Researcher: The target is the iron-only hydrogenase system regulator from Bacteroidota, possibly one domain of it: MNEIIVLGIYIQERSKNALAVQNLLTKFGCSIKTRLGLHEVVDGFCSNSGLILIELTGEKTEMENLENELRKLGEVEIQKMVFKK

The starting design is a 94-residue minibinder: GDDKEDKKVKKVFKKFAKILLKLIDAAKESGNKESFKKFLKALLKKAKTKKSVSVEFRVDDDDDDDDDGRVRIDKDNRTKALIKFLDKLIDRLS

Here is the predicted structure of the unmutated complex.
Amino acid sequence: MNEIIVLGIYIQERSKNALAVQNLLTKFGCSIKTRLGLHEVVDGFCSNSGLILIELTGEKTEMENLENELRKLGEVEIQKMVFKK
Amino acid sequence: GDDKEDKKVKKVFKKFAKILLKLIDAAKESGNKESFKKFLKALLKKAKTKKSVSVEFRVDDDDDDDDDGRVRIDKDNRTKALIKFLDKLIDRLS
């Protein structure tokens, strides 16, 4: 791979779309090489809200589909980071 | 103490750190590091302002026997270690 493509996913503390993010990451699991997250613990339970970083891999169309689906969600900010060699 | 829990926390934290260090190197080589620095600053803010957080990683490769992990960081020494590590990463991008 001649470049590393990373999405920073910022899920607002009270986002109703936190579960939708998790579902999309599962649906597009084959396009995710690496996932790292820091999530809030609320009332003794791990929340789905927080900060997630994913490294993309595989088919370009599928990686773009994942990014586009994530960007459709409200109260979720996506920062694309491309690190060319 | 609880040696078994401490070993699990160290293992997950080590993998978490390995992922971030790889991306630090990539960001520095590309010359496109400001977005990644912003993300690290957001991580640091969460670690400083929340009573406890959960740290996770998942890796789809063959390098390790454990390719995912999750631990709760709710003790002061673990929180301070996470904050110190994130501070160091941000400094590397300065």
């Amino acid at each position: 791979m001649n470049e590393i493509i990373v999405l920073g996913i910022y899920i607002q503390e009270r986002s109703k779309n936190a579960l939708a993010v998790q579902n999309l990451l599962t649906k597009f699991g084959c396009s995710i090489k690496t996932r790292l997250g820091l999530h809030e613990v609320v009332d003794g339970f791990c929340s789905n809200s927080g900060l997630i970083l994913i490294e993309l891999t595989g088919e370009k169309t599928e990686m773009e589909n994942l990014e586009n689906e994530l960007r459709k969600l409200g109260e979720v900010e996506i920062q694309k980071m491309v690190f060319k060699k | 103490g609880d040696d078994k829990e401490d070993k699990k926390v160290k293992k997950v934290f080590k993998k978490f750190a390995k992922i971030l260090l790889k991306l630090i190197d990539a960001a520095k080589e590309s010359g496109n590091k400001e977005s990644f620095k912003k993300f690290l600053k957001a991580l640091l803010k969460k670690a400083k302002t929340k009573k406890s957080v959960s740290v996770e990683f998942r890796v789809d490769d063959d390098d390790d026997d454990d390719d995912d992990g999750r631990v709760r960081i709710d003790k002061d020494n673990r929180t301070k270690a996470l904050i110190k590590f994130l501070d160091k990463l941000i400094d590397r991008l300065s």

Modeller: The structures here are computed, not measured, so every effect on binding is a prediction.

Researcher: What happens to the starting binder with L23F, A27V and R58L?

Modeller: The modelled interface deteriorates sharply, and no reliable pose emerges. Originally, L23 and A27 in the binder's first helix rest against target L53 and F83, while binder R58 makes a backbone hydrogen bond with target R35. Larger helix side chains may crowd that surface, but the mutations cannot be judged separately.

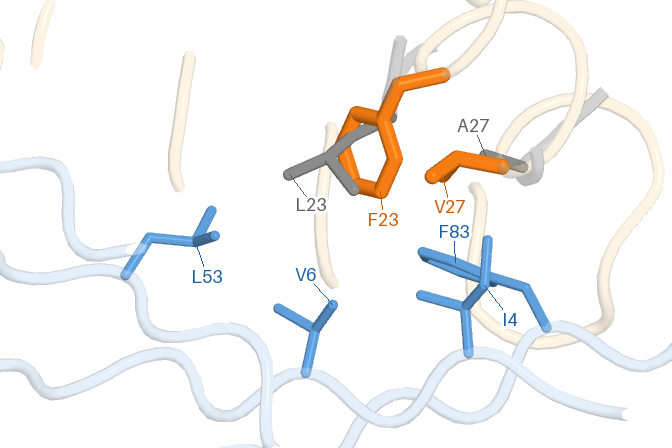
Binder L23F and A27V, laid onto the earlier pose, near target I4, V6, L53 and F83, with old side chains gray, new ones orange and target residues blue. Each close-up shows one of several predicted models, with close polar atoms joined by dashes; only those that persist from model to model count as bonds in the text.

Researcher: And F39T with E56H?

Modeller: They cause a large deterioration. F39, in the binder's second helix, covers target G8, Y10, L51, I52 and L53, whereas the small threonine reaches only L51. On the binder's first strand, H56 keeps the backbone bond to target G37 but loses glutamate's salt bridge to target R35 and hydrogen bond to target H39. Either loss could matter.

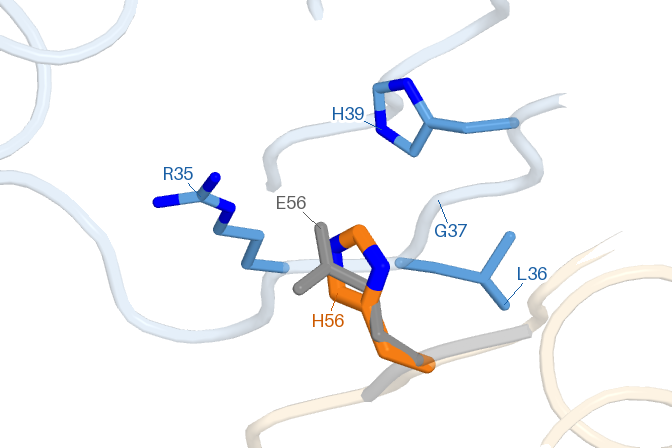
Binder E56H beside target R35, G37 and H39.

Researcher: How does the starting design respond to K22Q and L82G?

Modeller: Its modelled interface deteriorates severely, leaving the placement uncertain. Glutamine cannot keep binder K22's salt bridge to target E55. Binder L82 only grazes target L38, but glycine there could destabilize the binder's third helix.

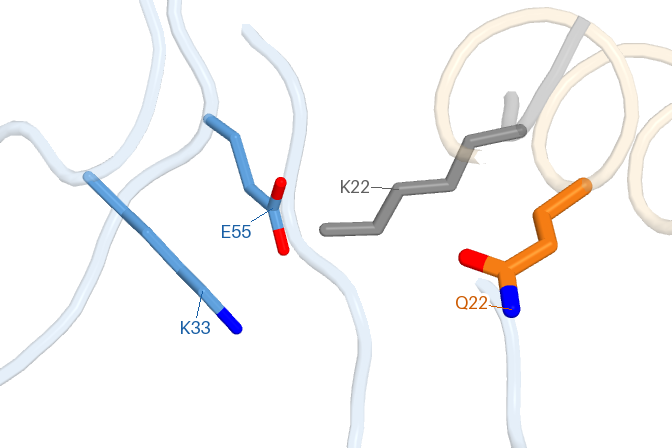
Binder K22Q near target K33 and E55.

Researcher: What about S30F and F39L?

Modeller: The deterioration is steep, with no dependable pose. Binder S30 sits against target F83, where a ring may be hard to accommodate, and leucine at binder 39 may cover less of the patch around target L51.

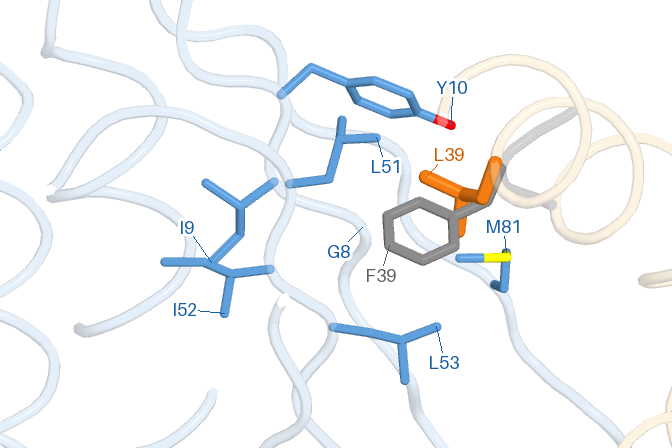
Binder F39L, laid onto the earlier pose, near target G8, Y10, L51, I52 and L53.

Researcher: Suppose the mutations are L20I and F57L.

Modeller: The modelled interface deteriorates greatly, and the binder has no clear position. Its L20 originally touches target L36, and its F57 only brushes target R35 and L36. Both replacements stay hydrophobic, and those contacts do not explain so large an effect.

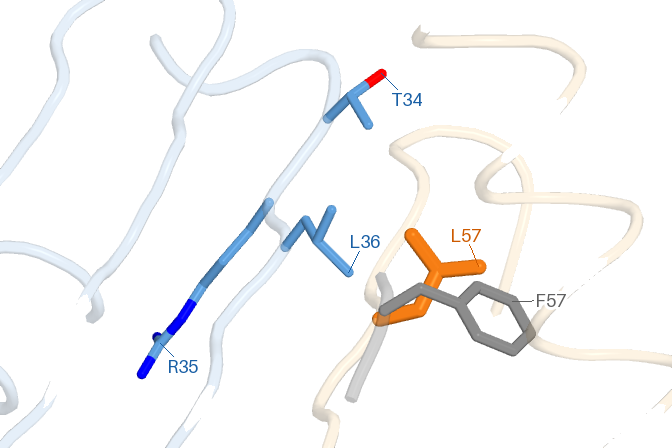
Binder F57L near target T34, R35 and L36.

Researcher: What do L20D, F36Y and R72N give?

Modeller: A major deterioration, without a trustworthy pose. Aspartate would put a charge beside target L36, and tyrosine adds a hydroxyl where binder F36 meets nonpolar target L53, M81 and F83. Asparagine may be too short to replace binder R72's hydrogen bond to the target G44 backbone.

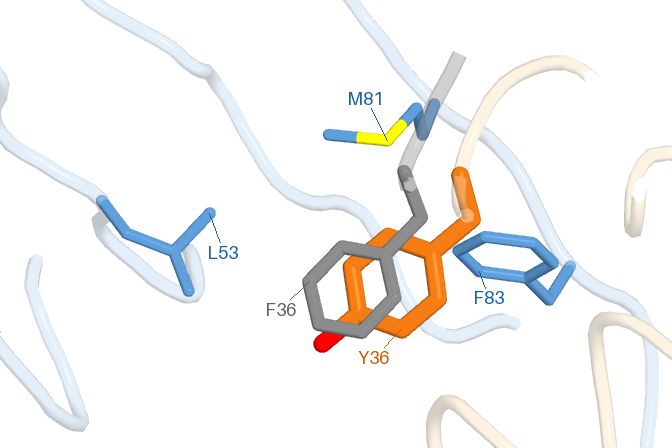
Binder F36Y near target L53, M81 and F83.

Researcher: And a step with L20H, F57K and R58L?

Modeller: The modelled interface deteriorates drastically, with no settled arrangement. Binder positions 20 and 57 both become polar near target L36, which may be costly. Removing binder R58's charge from beside target R35 brings no visible rescue.

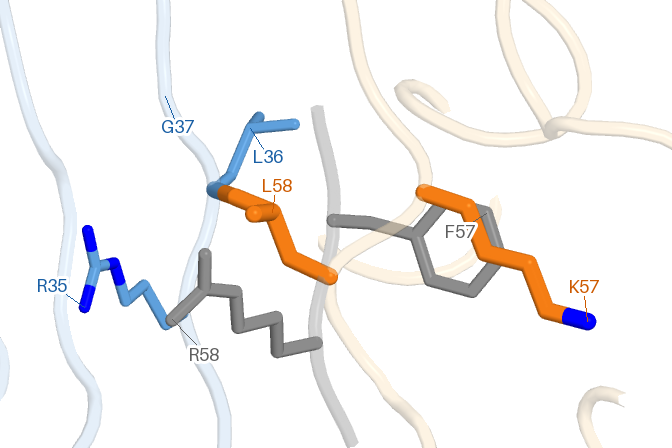
Binder R58L and F57K near target R35, L36 and G37.

Researcher: How about L23A with A27L?

Modeller: That pair brings a heavy deterioration, and the pose is unresolved. Alanine at binder 23 could leave a gap over target L53, while leucine at 27 could crowd target F83.

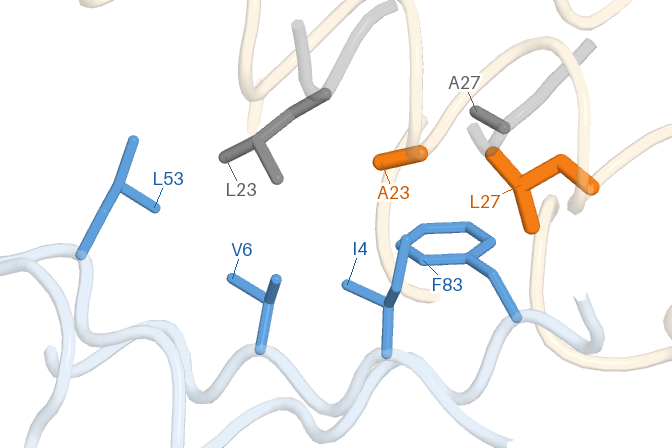
Binder L23A and A27L near target V6, L53 and F83.

Researcher: What follows from K22L, F39A and R58M?

Modeller: The modelled interface deteriorates markedly, and no convincing complex forms. The binder gives up the charge that pairs with target E55 and the ring that spans target Y10 to L53, although neither loss is tested alone.

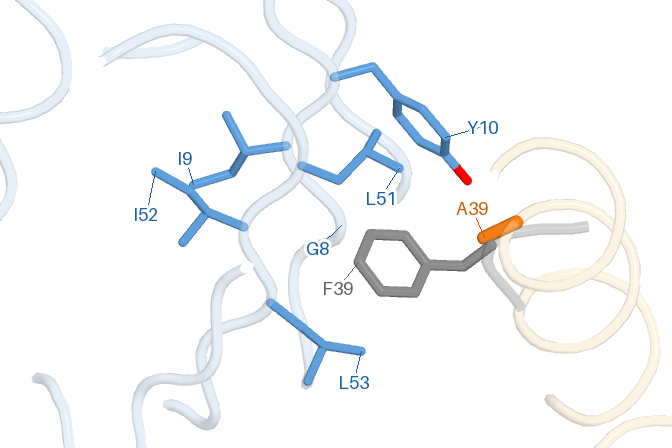
Binder F39A, laid onto the earlier pose, near target G8, Y10, L51, I52 and L53.

Researcher: What do A42R and F57A do?

Modeller: The modelled interface improves, and this becomes the current lead. In the binder's second helix, R42 keeps alanine's contacts with target Y10 and L51 and adds a salt bridge to target E77. Binder A57, like the phenylalanine, hardly meets the target. The new charge pair is a plausible cause, though F57A may contribute.

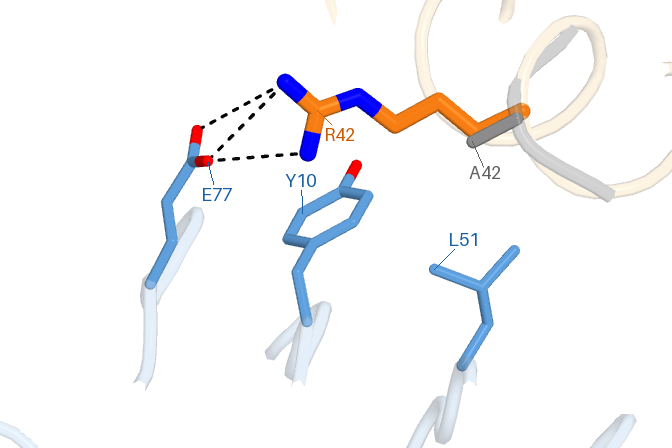
Binder A42R with target Y10, L51 and E77.

Researcher: On that lead, what about N32D, E56D and A57R?

Modeller: The modelled interface deteriorates. Binder D32 loses asparagine's hydrogen bond to the target V82 backbone. The shorter D56 loses the salt bridge to target R35 and the bonds to target G37 and H39, making a backbone bond with R35 instead, which suggests the strand slips. Binder R57 only skims target K33 and T34.

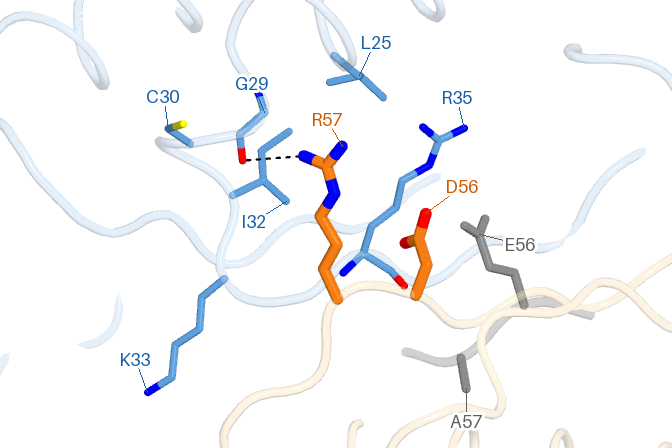
Binder E56D and A57R near target I32, K33 and R35, with the old binder laid onto the new pose.

Researcher: And S30I with L43F on the current lead?

Modeller: A large deterioration results. Binder I30 still meets target F83, and binder F43 still meets target L38 and L51, but binder F39 loses touch with target I52. Extra bulk may disturb the fit, though the contacts explain little.

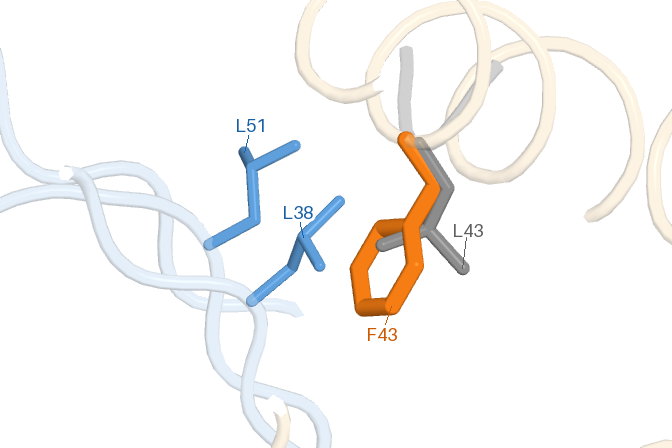
Binder L43F beside target L38 and L51.

Researcher: What is the effect of K22Y and S30G?

Modeller: The modelled interface is essentially unchanged, so the lead stays. Binder Y22 trades the salt bridge with target E55 for a hydrogen bond and also touches target I4. Binder G30 gives up contact with target F83 but makes a backbone bond with target K84. These exchanges may balance.

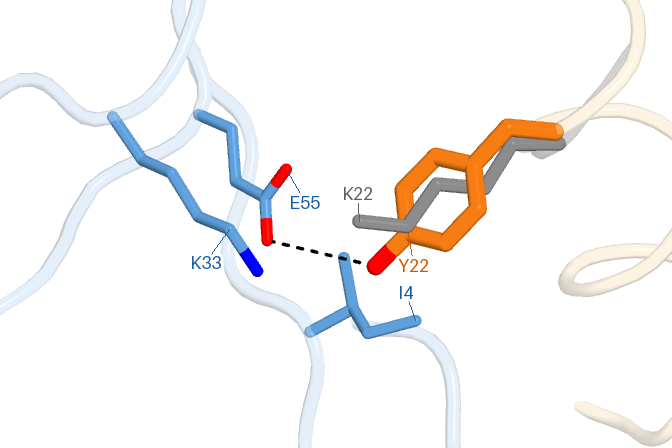
Binder K22Y near target I4, K33 and E55.

Researcher: How do L43M, V53F and D60I fare?

Modeller: They improve the modelled interface and are carried into the current lead. Binder I60, in the loop after the first strand, keeps the backbone bond to target K33 and adds contact with target C30 and I32, a surface that probably suits a hydrocarbon better than aspartate. Binder F53 meets target L38 as valine does, while binder M43 keeps target L51 but leaves L38. The three share the credit.

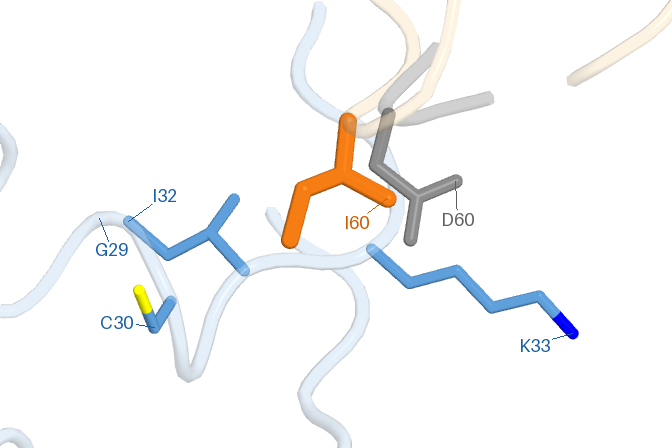
Binder D60I with target C30, I32 and K33.

Researcher: From there, what about I19N, S54N and L82I?

Modeller: The modelled interface deteriorates substantially. Binder N19 hydrogen-bonds to target T34 but loses isoleucine's hydrophobic contact with target L36. Binder N54 keeps the backbone bond to target H39 while moving from target C46 to V41, and binder I82 has no stable contact. The salt bridge from binder K22 to target E55 also disappears.

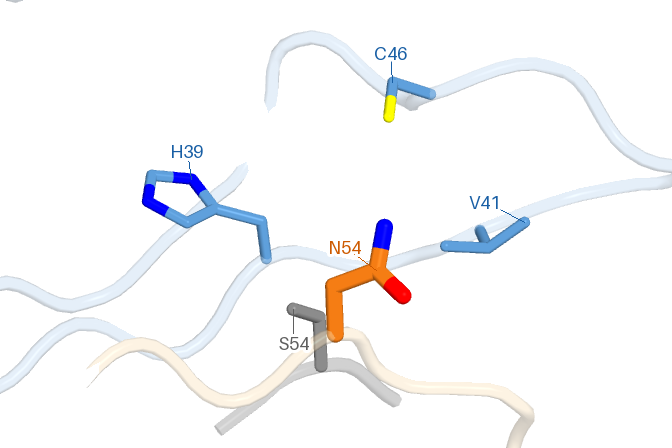
Binder S54N near target H39, V41 and C46.

Researcher: What happens with K46F and R58H?

Modeller: The modelled interface holds about level, and neither mutation is kept. Binder F46 lies against target L38, H39, E40 and L51 but gives up lysine's salt bridge to E40, which binder K50 takes over. Binder H58 retains the backbone bond to target R35.

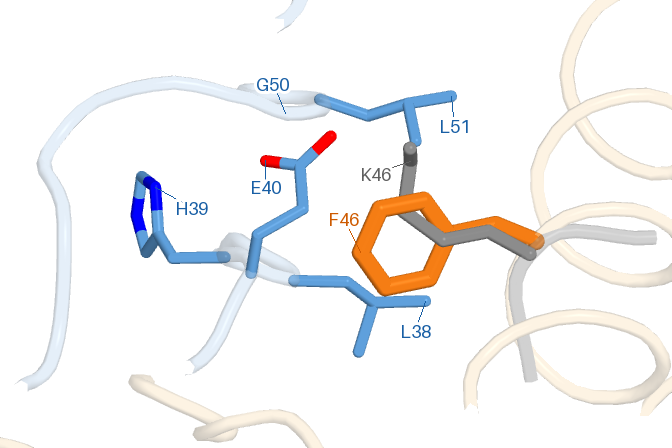
Binder K46F among target L38, H39, E40 and L51.

Researcher: And K46F paired with R92Q?

Modeller: There is no appreciable change, so the lead stands. Binder position 92 has no steady target contact with either residue, and F46 and K50 repeat the same exchange. Together, these steps suggest that a ring and a lysine serve about equally at 46.

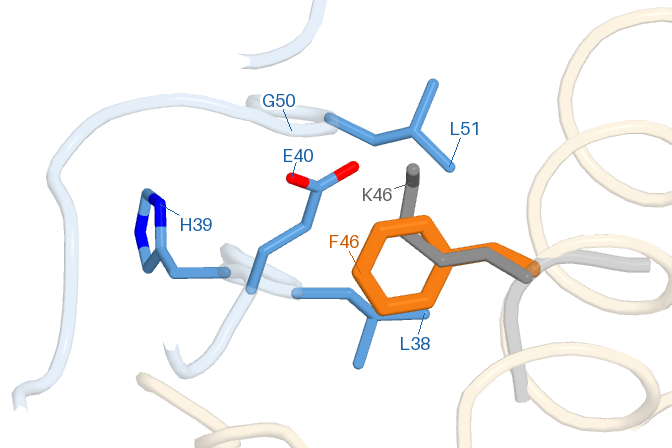
Binder K46F near target L38, E40, G50 and L51.

Researcher: What about F36I and L82H?

Modeller: The modelled interface deteriorates considerably. Binder I36 keeps target M81 but loses F83, and binder N32's bond to target V82 and K22's bridge to target E55 go too. Binder H82 loses leucine's faint contact with target L38. The missing ring may loosen this region, or histidine may unsettle the fold.

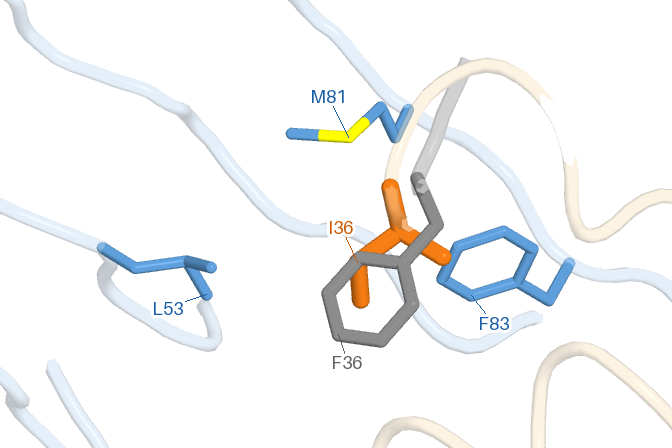
Binder F36I near target L53, M81 and F83.

Researcher: Which design is best overall?

Modeller: The one carrying A42R, L43M, V53F, F57A and D60I, whose modelled interface is confidently predicted and far better than the start's: GDDKEDKKVKKVFKKFAKILLKLIDAAKESGNKESFKKFLKRMLKKAKTKKSFSVEARVIDDDDDDDDGRVRIDKDNRTKALIKFLDKLIDRLS

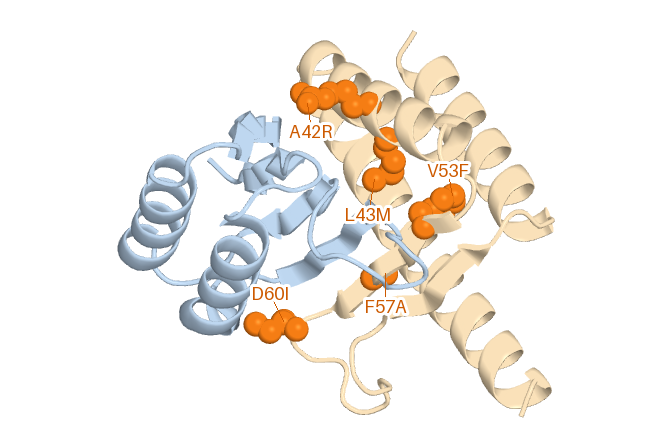
The final complex, with the target pale blue, the binder pale orange and side chains that differ from the start as orange spheres.

Researcher: What does this target want from a binder?

Modeller: The predictions favor hydrophobic helix faces beside a paired strand, though grouped mutations leave individual roles inferred. They favor phenylalanine at binder 39, over target Y10 and L51 to L53, and at 36, against target M81 and F83. Aliphatic residues at binder 19, 20 and 23 cover target L36 and L53, with small ones at 27 and 30 beside target F83. The best design also has binder M43 on target L51 and F53 on target L38.

Along the strand, they favor backbone bonds from binder 54, 56, 58 and 60 to target H39, G37, R35 and K33, with glutamate at 56 and a hydrophobic residue at 60. Around the edges, they favor binder R42 toward target E77 and N32 toward the target V82 backbone, while binder 22 and 46 appear to accept either lysine or an aromatic.

The changes to avoid, on these predictions, are shrinking binder F36 or F39, adding bulk at 27 or 30, placing polar groups against target L36 and replacing binder E56. Binder L82 also seems best left alone, despite its slight contact, since every variant that changes it deteriorates.